The binder covered a largely helical face of the archaeal ribonuclease VapC, where leucine, isoleucine and aromatic side chains lay among lysines, acidic residues and short loops. All structures and outcomes here came from computation, and none was measured.

Target sequence: MFLDTSAVIELFLGTEKGKRVLESIKEEEAFISIITYAEVAMWCKREGKDFEIWRENVEKITSVVDLDPQIAYDAANITFEAKQKDKSFGIIDGIILASARSVNQRLITKDKHFEGFSDVVIL

Starting minibinder, 94 residues: GLSKKDKKARKEIVKELKELREISKKYKSKKSKKLEESFRKTIAALNNEDTTPNQLVGYLEFVRIFIDLVMGDKGKDAIKRVKKSIKAMEKVAQ

In silico complex, binder last:
């Protein structure tokens, strides 16, 4: 399973949706984008949490997918097509989905912009 | 040093984590070694006066996550006990 930032935060907060995330990665490898590091670091600053403890520990349960030129090109294609139906679908959304696809994983997210994608599980 | 309230909370949490660590050993999972490491590091952090209460909350959050990954529904009581420890350490941090 590939987790976006919204799913990762639910996991850390221990919410009902966070429990669904845990169930989806219990017997599978979990993946995150390198962009999720930046977003979680910002969340830690806002919430007074220690990012380095988060980073050290999340690396024990996830593999990080770096942004490379192929993922960037794929993200642009996804975003361009998705904007034809939903103009609020952004390039970051495209990068997250392209990253998930690069490792053959379904994306789990709270973001309803991903409705209609067969390889996305919405929380 | 640490305040009297802080020292007491850390001692109680260490005792709690040692009990949960023994309970968790009865469960086999691909993530069992990671849960064991999380217990070890968290107990060491609780015993280190330089570790802040906010840092300890972070360590405890991951103990909870690894308990859930290893024990699943059988870890429900253990998770509740760790959440109580998190709340205790959050009060010390205030």
């Amino acid at each position: 399973m590939f987790l976006d930032t919204s799913a990762v935060i639910e996991l850390f907060l221990g919410t009902e949706k966070g429990k669904r995330v845990l169930e989806s990665i219990k017997e599978e490898e979990a993946f995150i984008s390198i962009i999720t590091y930046a977003e979680v670091a910002m969340w830690c600053k806002r919430e007074g949490k220690d990012f380095e403890i988060w980073r050290e520990n999340v690396e024990k349960i996830t593999s990080v997918v770096d942004l490379d030129p192929q993922i960037a090109y794929d993200a642009a294609n996804i975003t361009f097509e998705a904007k034809q139906k939903d103009k609020s679908f952004g390039i970051i959304d495209g990068i997250i989905l392209a990253s998930a696809r690069s490792v053959n994983q379904r994306l789990i997210t709270k973001d309803k912009h991903f409705e209609g994608f067969s390889d996305v599980v919405i929380l | 040093g640490l305040s009297k309230k802080d020292k007491k909370a850390r001692k109680e949490i260490v005792k709690e984590l040692k009990e949960l660590r023994e309970i968790s050993k009865k469960y086999k999972s691909k993530k069992s070694k990671k849960l064991e490491e999380s217990f070890r590091k968290t107990i060491a952090a609780l015993n280190n006066e330089d570790t802040t209460p906010n840092q300890l909350v972070g360590y405890l959050e991951f103990v909870r996550i690894f308990i859930d990954l290893v024990m699943g529904d059988k870890g429900k009581d253990a998770i509740k006990r760790v959440k109580k420890s998190i709340k205790a350490m959050e009060k010390v941090a205030q």

The binder's third helix lay across target L11, F12, L22, I53, W54 and I61, while its second helix brought charged side chains to target E56 and K60. Each round mutated the parent, meaning the best design so far, and was compared with it.

### Round 1

R64->N was disfavored by the calculation. In the third helix, R64 had hydrogen-bonded to the backbone of target L11 and F12. Asparagine is neutral and much shorter, so it may have lacked the reach or charge suited to that spot. The mutant could not be docked with confidence.

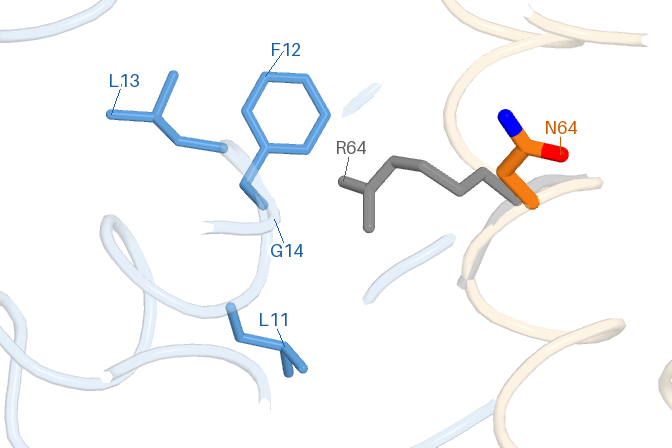
R64->N beside target L11, F12, L13 and G14, with the old side chain gray, the new one orange and target residues blue. These views use one predicted model apiece and draw its polar contacts as dashes; the text counts only contacts that most of the models share.

### Round 2

F62->N, R64->F and G72->Y together gave a predicted loss. Binder F62 had rested against target F12, W54, N57 and V58, while G72, in a loop, only grazed target K26. The mutations put a polar group at a mostly nonpolar site and removed arginine's hydrogen-bond donors. No reliable placement emerged, and the blame could not be divided.

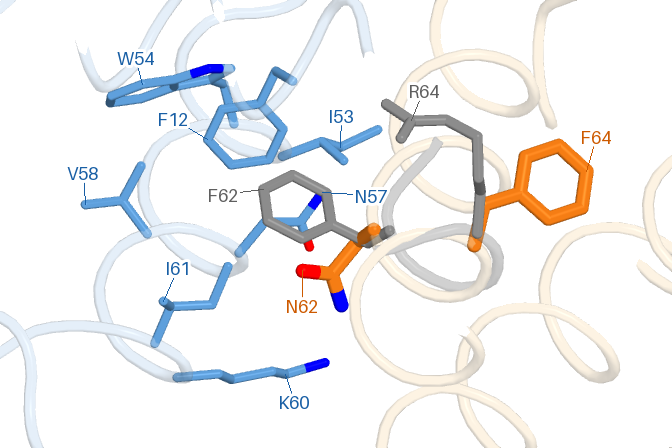
F62->N and R64->F, shown with target F12, W54, N57 and V58.

### Round 3

With K31->Y and E61->Y, the modelled interface improved greatly. Both old residues had made only glancing contact. Y31, in the second helix, now packed against target I61, and Y61, in the third, against target L13 and K49. Binder D68 also gained a salt bridge and a backbone hydrogen bond with target K26. The rings probably covered nonpolar surface that the charged side chains had left open. Both were carried forward.

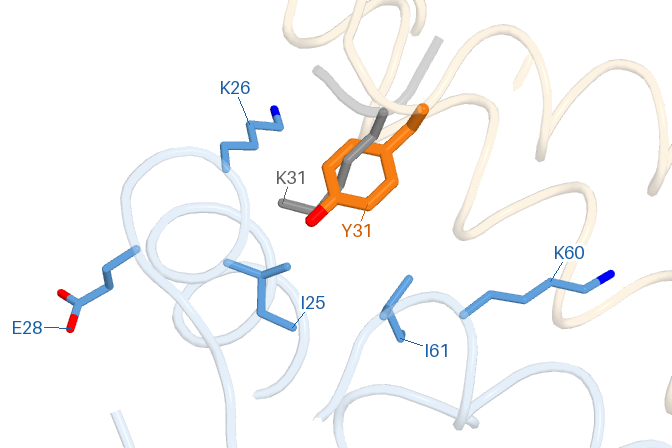
K31->Y near target I25, K26 and I61.

### Round 4

L69->Q alone produced a large predicted loss. This third-helix leucine had nestled against target L22 and I25, and without it the complex could not be modelled confidently. Glutamine is similar in size, which suggested that the cost lay in burying a polar amide against aliphatic side chains.

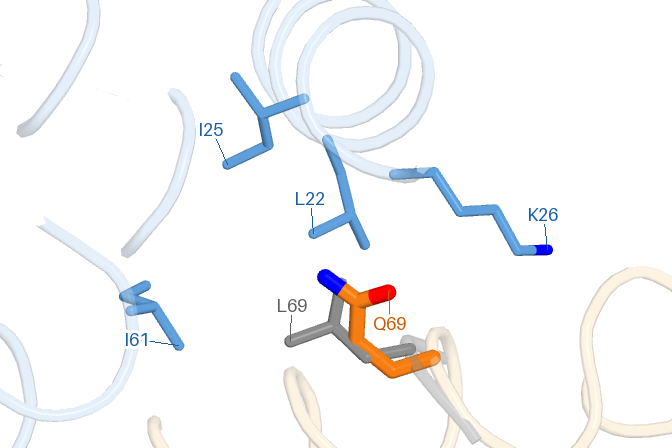
L69->Q with target L22, I25, K26 and I61.

### Round 5

The calculation disfavored E37->D, Y61->K and I65->L. The shorter D37 lost the salt bridge to target K60. K61 traded tyrosine's contacts with target L13 and K49 for target F12, and put a positive charge near that same K49. L65 shifted from target L11 and F12 to L11 and L22. The poorer charge pairing was a plausible cause.

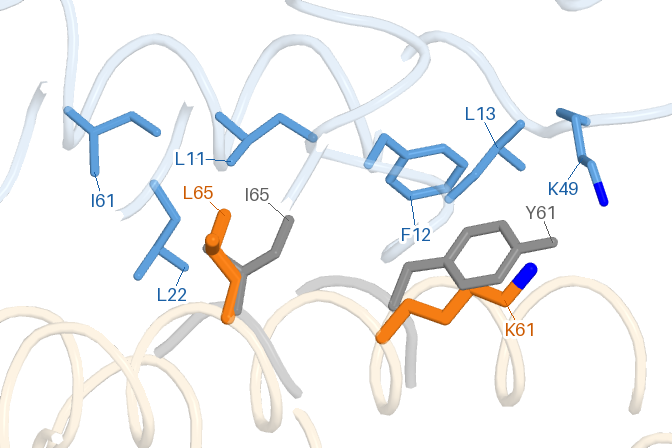
I65->L and Y61->K among target L11, F12, L13, L22 and K49.

### Round 6

The modelled interface deteriorated with E37->Q, F62->L and D68->R. Neutral Q37 no longer held target K60. R68 stayed against target L22 but lost the salt bridge and hydrogen bond with target K26. L62 kept target F12 and N57, exchanging W54 for K60 and I61. Elsewhere, binder Y31 and K34 lost their packing, so the damage may have been widely spread.

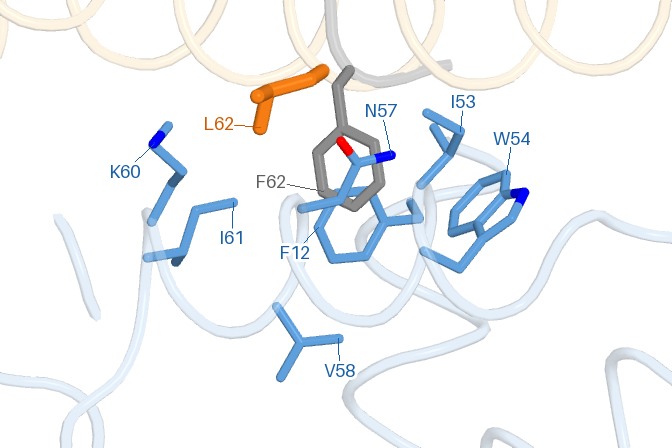
F62->L with target F12, W54, N57, K60 and I61.

### Round 7

N54->E and Y61->F came out as a predicted loss. Binder N54, in the third helix, had hydrogen-bonded to the backbone of target G48, whereas glutamate, which has no side-chain donor, merely brushed it. F61, lacking the hydroxyl, lay against target W54 instead of L13 and K49. Either change could have been responsible.

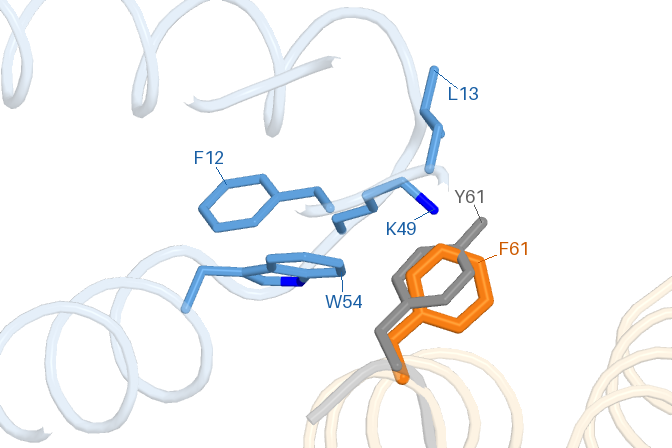
Y61->F near target F12, L13, K49 and W54.

### Round 8

S38->N, G58->E and K76->E were favored by the calculation. Second-helix S38 had made no lasting contact, but N38 hydrogen-bonded to target N57 and K60. Where glycine had hardly reached target I53, E58 packed against target K49 and I53 and hydrogen-bonded to W54 and the D50 backbone. Position 76, in the fourth helix, stayed clear of the target, so the new polar contacts were the likelier source of the gain. All three were kept.

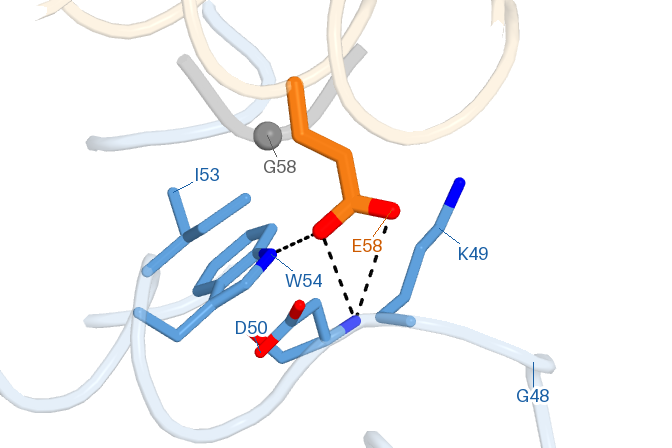
G58->E with target K49, D50, I53 and W54.

### Round 9

K34->G, E37->S and D68->S left the prediction essentially unchanged. G34 gave up lysine's packing and backbone hydrogen bond at target K60, while S37 hydrogen-bonded to that residue, which E37 by now only skimmed. S68 kept target L22 and lost the bonds to target K26, but also removed a negative charge near target E23. These effects may have cancelled, and the parent was retained.

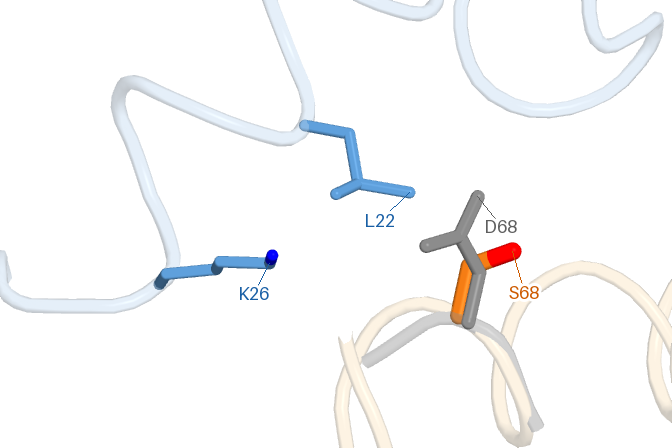
D68->S beside target L22 and K26.

### Round 10

A large predicted loss followed Y59->L and F62->T. Binder Y59 had leaned on target I53, and F62 on target F12, I53, W54 and N57. The mutant had no trustworthy docked arrangement. Threonine is polar and branched next to the backbone, a potentially awkward choice for a helix facing nonpolar residues, though it was not tested alone.

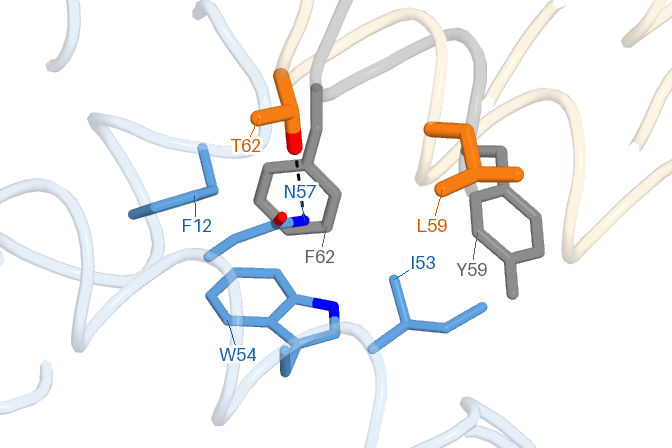
F62->T and Y59->L with target F12, I53, W54 and N57.

### Round 11

The calculation was indifferent to D50->E and R64->K, so neither was kept. Binder position 50, in a loop, made no persistent contact either way. K64 lost arginine's hydrogen bond to the target L13 backbone at no evident cost. Set beside round 1, this suggested that a long, positive side chain mattered more than that particular bond.

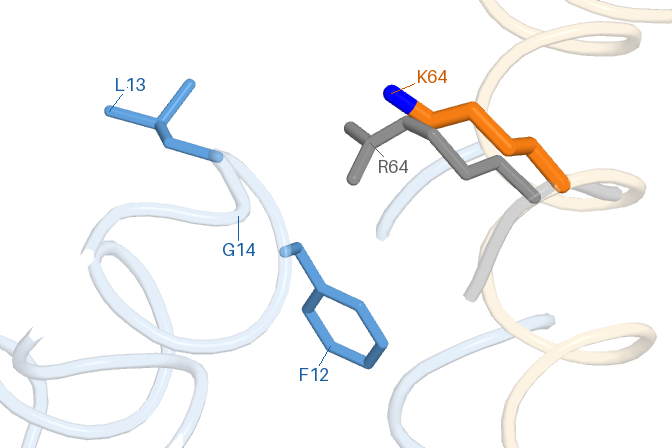
R64->K near target F12, L13 and G14.

### Round 12

K34->G, F62->A and I65->V brought a predicted gain, and all entered the parent. G34 again let go of target K60. A62 retained only target N57 from phenylalanine's broad contact, while V65 touched target L11 as well as F12. The contacts did not readily explain the gain. Smaller side chains may have let the third helix settle better, and a ring at 62 was evidently dispensable in this combination.

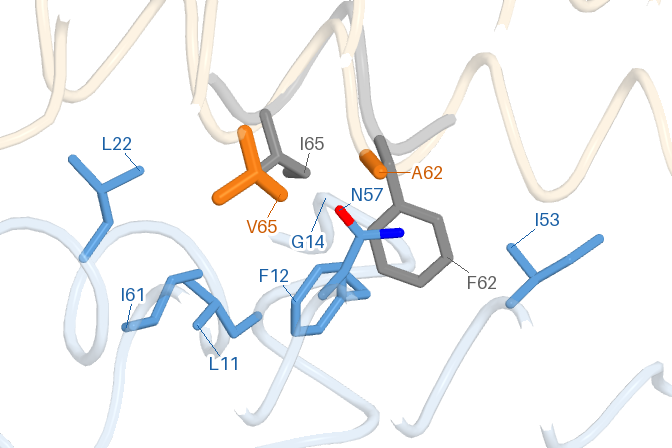
F62->A and I65->V among target L11, F12, I53 and N57.

### Round 13

Y59->L by itself made no appreciable difference to the prediction, and tyrosine stayed. Leucine packed against target I53 just as tyrosine had, so a nonpolar side chain seemed sufficient. This pointed toward F62->T as the trouble in round 10, although the parent had changed since then.

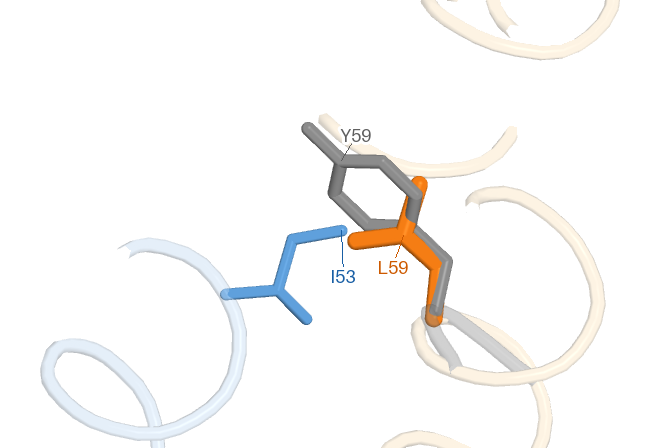
Y59->L against target I53.

### Round 14

The modelled interface improved with K41->E, which was carried forward. In the second helix, K41 had formed a salt bridge with target E56 while sitting near the like charge of target K60. Glutamate reversed this, bridging to K60 and lying near E56. Binder A62 also picked up target F12, while L69 lost target I61. Pairing with K60 appeared to be the more valuable option.

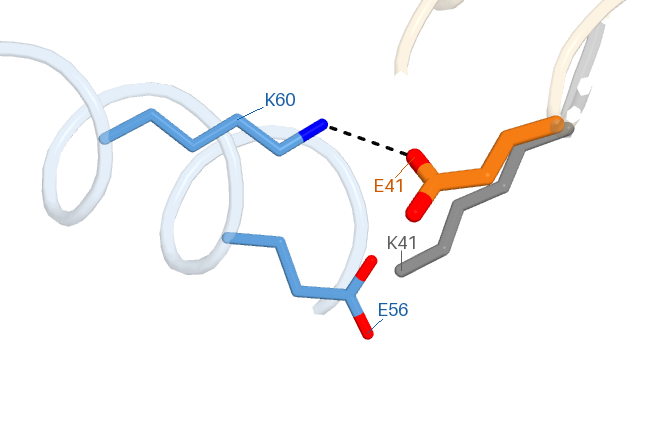
K41->E with target E56 and K60.

### Round 15

N38->S, E41->K and E58->G were strongly disfavored by the calculation. All three restored starting residues. S38 lost the hydrogen bonds to target N57 and K60, and K41 again placed a positive charge near K60. G58 replaced glutamate's contacts across target K49, D50, I53 and W54 with a backbone hydrogen bond to target N57. The loss exceeded what round 14 suggested for position 41 alone, implying that 38, 58 or both contributed.

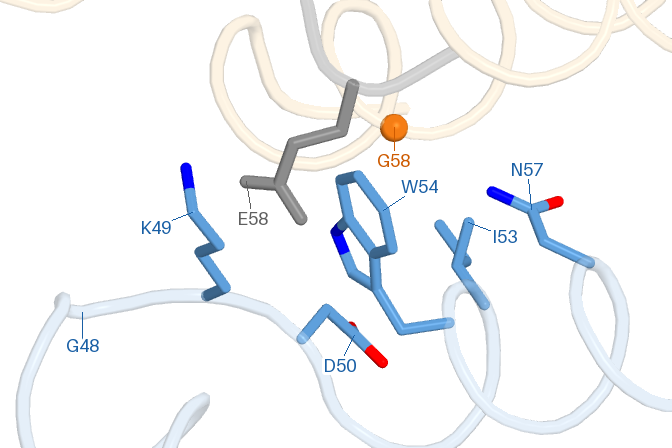
E58->G with target K49, D50, I53, W54 and N57.

### Round 16

K30->P, E37->L and E58->D resulted in a predicted loss. In a binder loop, P30 could not make lysine's hydrogen bond to the target E28 backbone. L37 packed against target K60 as glutamate had. D58 kept the bond to the target D50 backbone and gained a salt bridge with target K49, but no longer hydrogen-bonded to target W54. The missing hydrogen bonds or proline's rigidity may have outweighed the new charge pair.

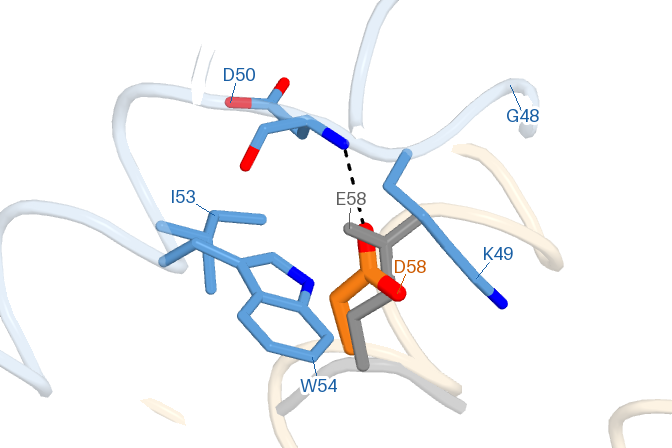
E58->D beside target K49, D50, I53 and W54.

### Round 17

With A62->V and R64->F, the modelled interface deteriorated sharply. V62 touched target F12 and N57, as alanine had. F64 lost the hydrogen bonds to the backbone of target F12 and L13 and found no stable replacement, while binder Y61 came off L13. An uncharged residue at 64 again accompanied a loss, though valine's branching could also have interfered.

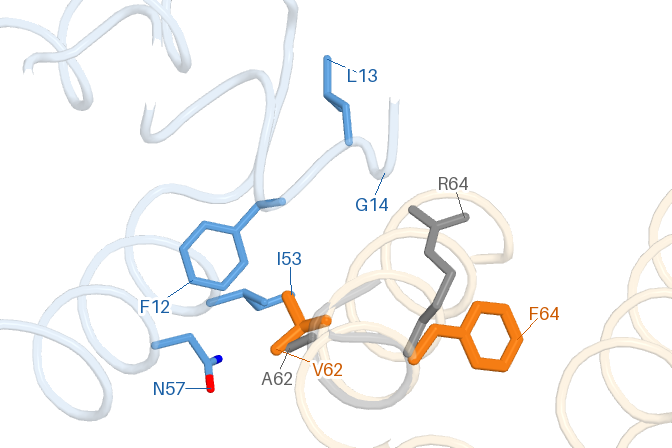
A62->V and R64->F near target F12, L13, G14 and N57.

### Round 18

The calculation strongly disfavored K30->R, E41->A and F66->R. R30 kept the hydrogen bond to the target E28 backbone and added one to that of target I25. A41 lost the salt bridge with target K60, and binder E37 and N38 also disengaged from it. R66 lay against target K60 and I61 as phenylalanine had, but brought positive charge to a lysine and a nonpolar residue. The changes around K60 were the likeliest cause.

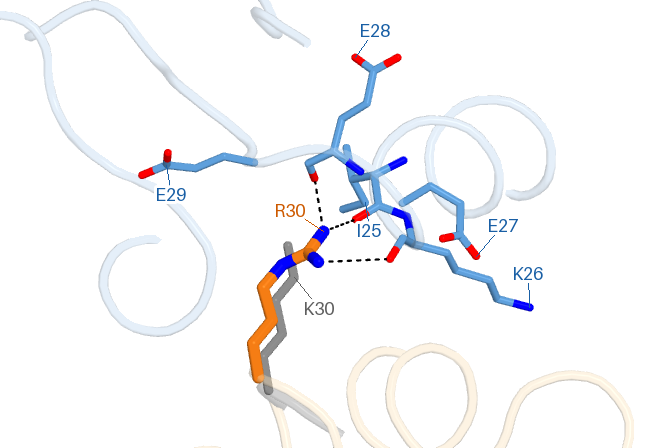
K30->R with target I25, K26, E27 and E28.

### Round 19

Y31->N and Q55->F gave a predicted loss. Binder Y31 had by now been packing against target K26 and hydrogen-bonding to the target I25 backbone, whereas the shorter N31 only grazed target I61. In the third helix, F55 touched target D50 and I53 but could not make glutamine's hydrogen bond to D50. Both lost interactions could have mattered.

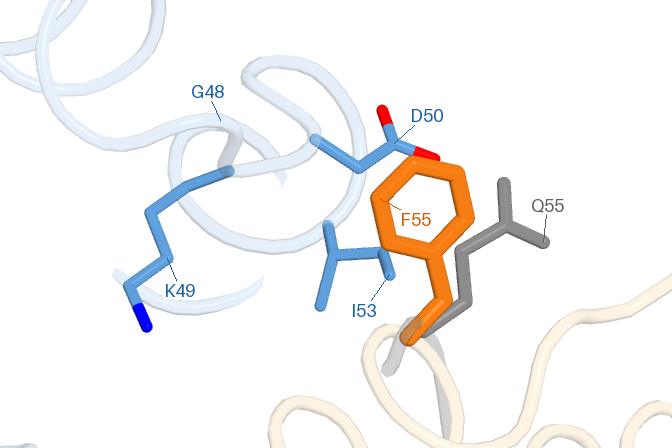
Q55->F beside target K49, D50 and I53.

### The final design

The best design came from round 14 and represented a large predicted gain over the start, with a confidently modelled interface. It carried K31->Y, K34->G, S38->N, K41->E, G58->E, E61->Y, F62->A, I65->V and K76->E.

Final sequence: GLSKKDKKARKEIVKELKELREISKKYKSKYSKGLEENFRETIAALNNEDTTPNQLVEYLYAVRVFIDLVMGDKGEDAIKRVKKSIKAMEKVAQ

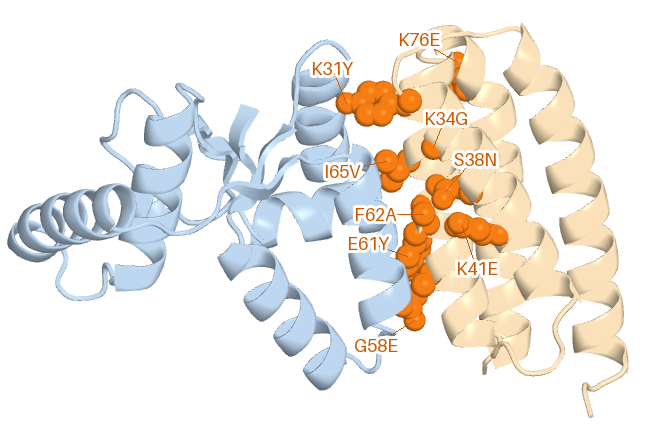
The final complex, with the target pale blue, the binder pale orange and side chains that differ from the start as orange spheres.

### What the target wanted

The predictions favored a nonpolar face on the binder's third helix: L69 against target L22 and I25, F66 against K60 and I61, V65 against L11 and F12, and tyrosine or leucine at 59 against I53. Alanine sufficed at 62. Tyrosines at 31 and 61 flanked this core, meeting target I25 and K26 on one side and L13 on the other.

Around the core, the calculation preferred E41 and N38 facing target K60, E58 reaching target W54 and the D50 backbone, and arginine or lysine at 64 near the backbone of target F12 and L13.

The clearest things to avoid were glutamine at 69, asparagine at 64 and lysine at 41, each predicted to be worse in a single-residue comparison. Polar or beta-branched residues at 62, phenylalanine at 64, and arginine at 66 or 68 also appeared only in disfavored designs, but always alongside other mutations, so those warnings were less certain.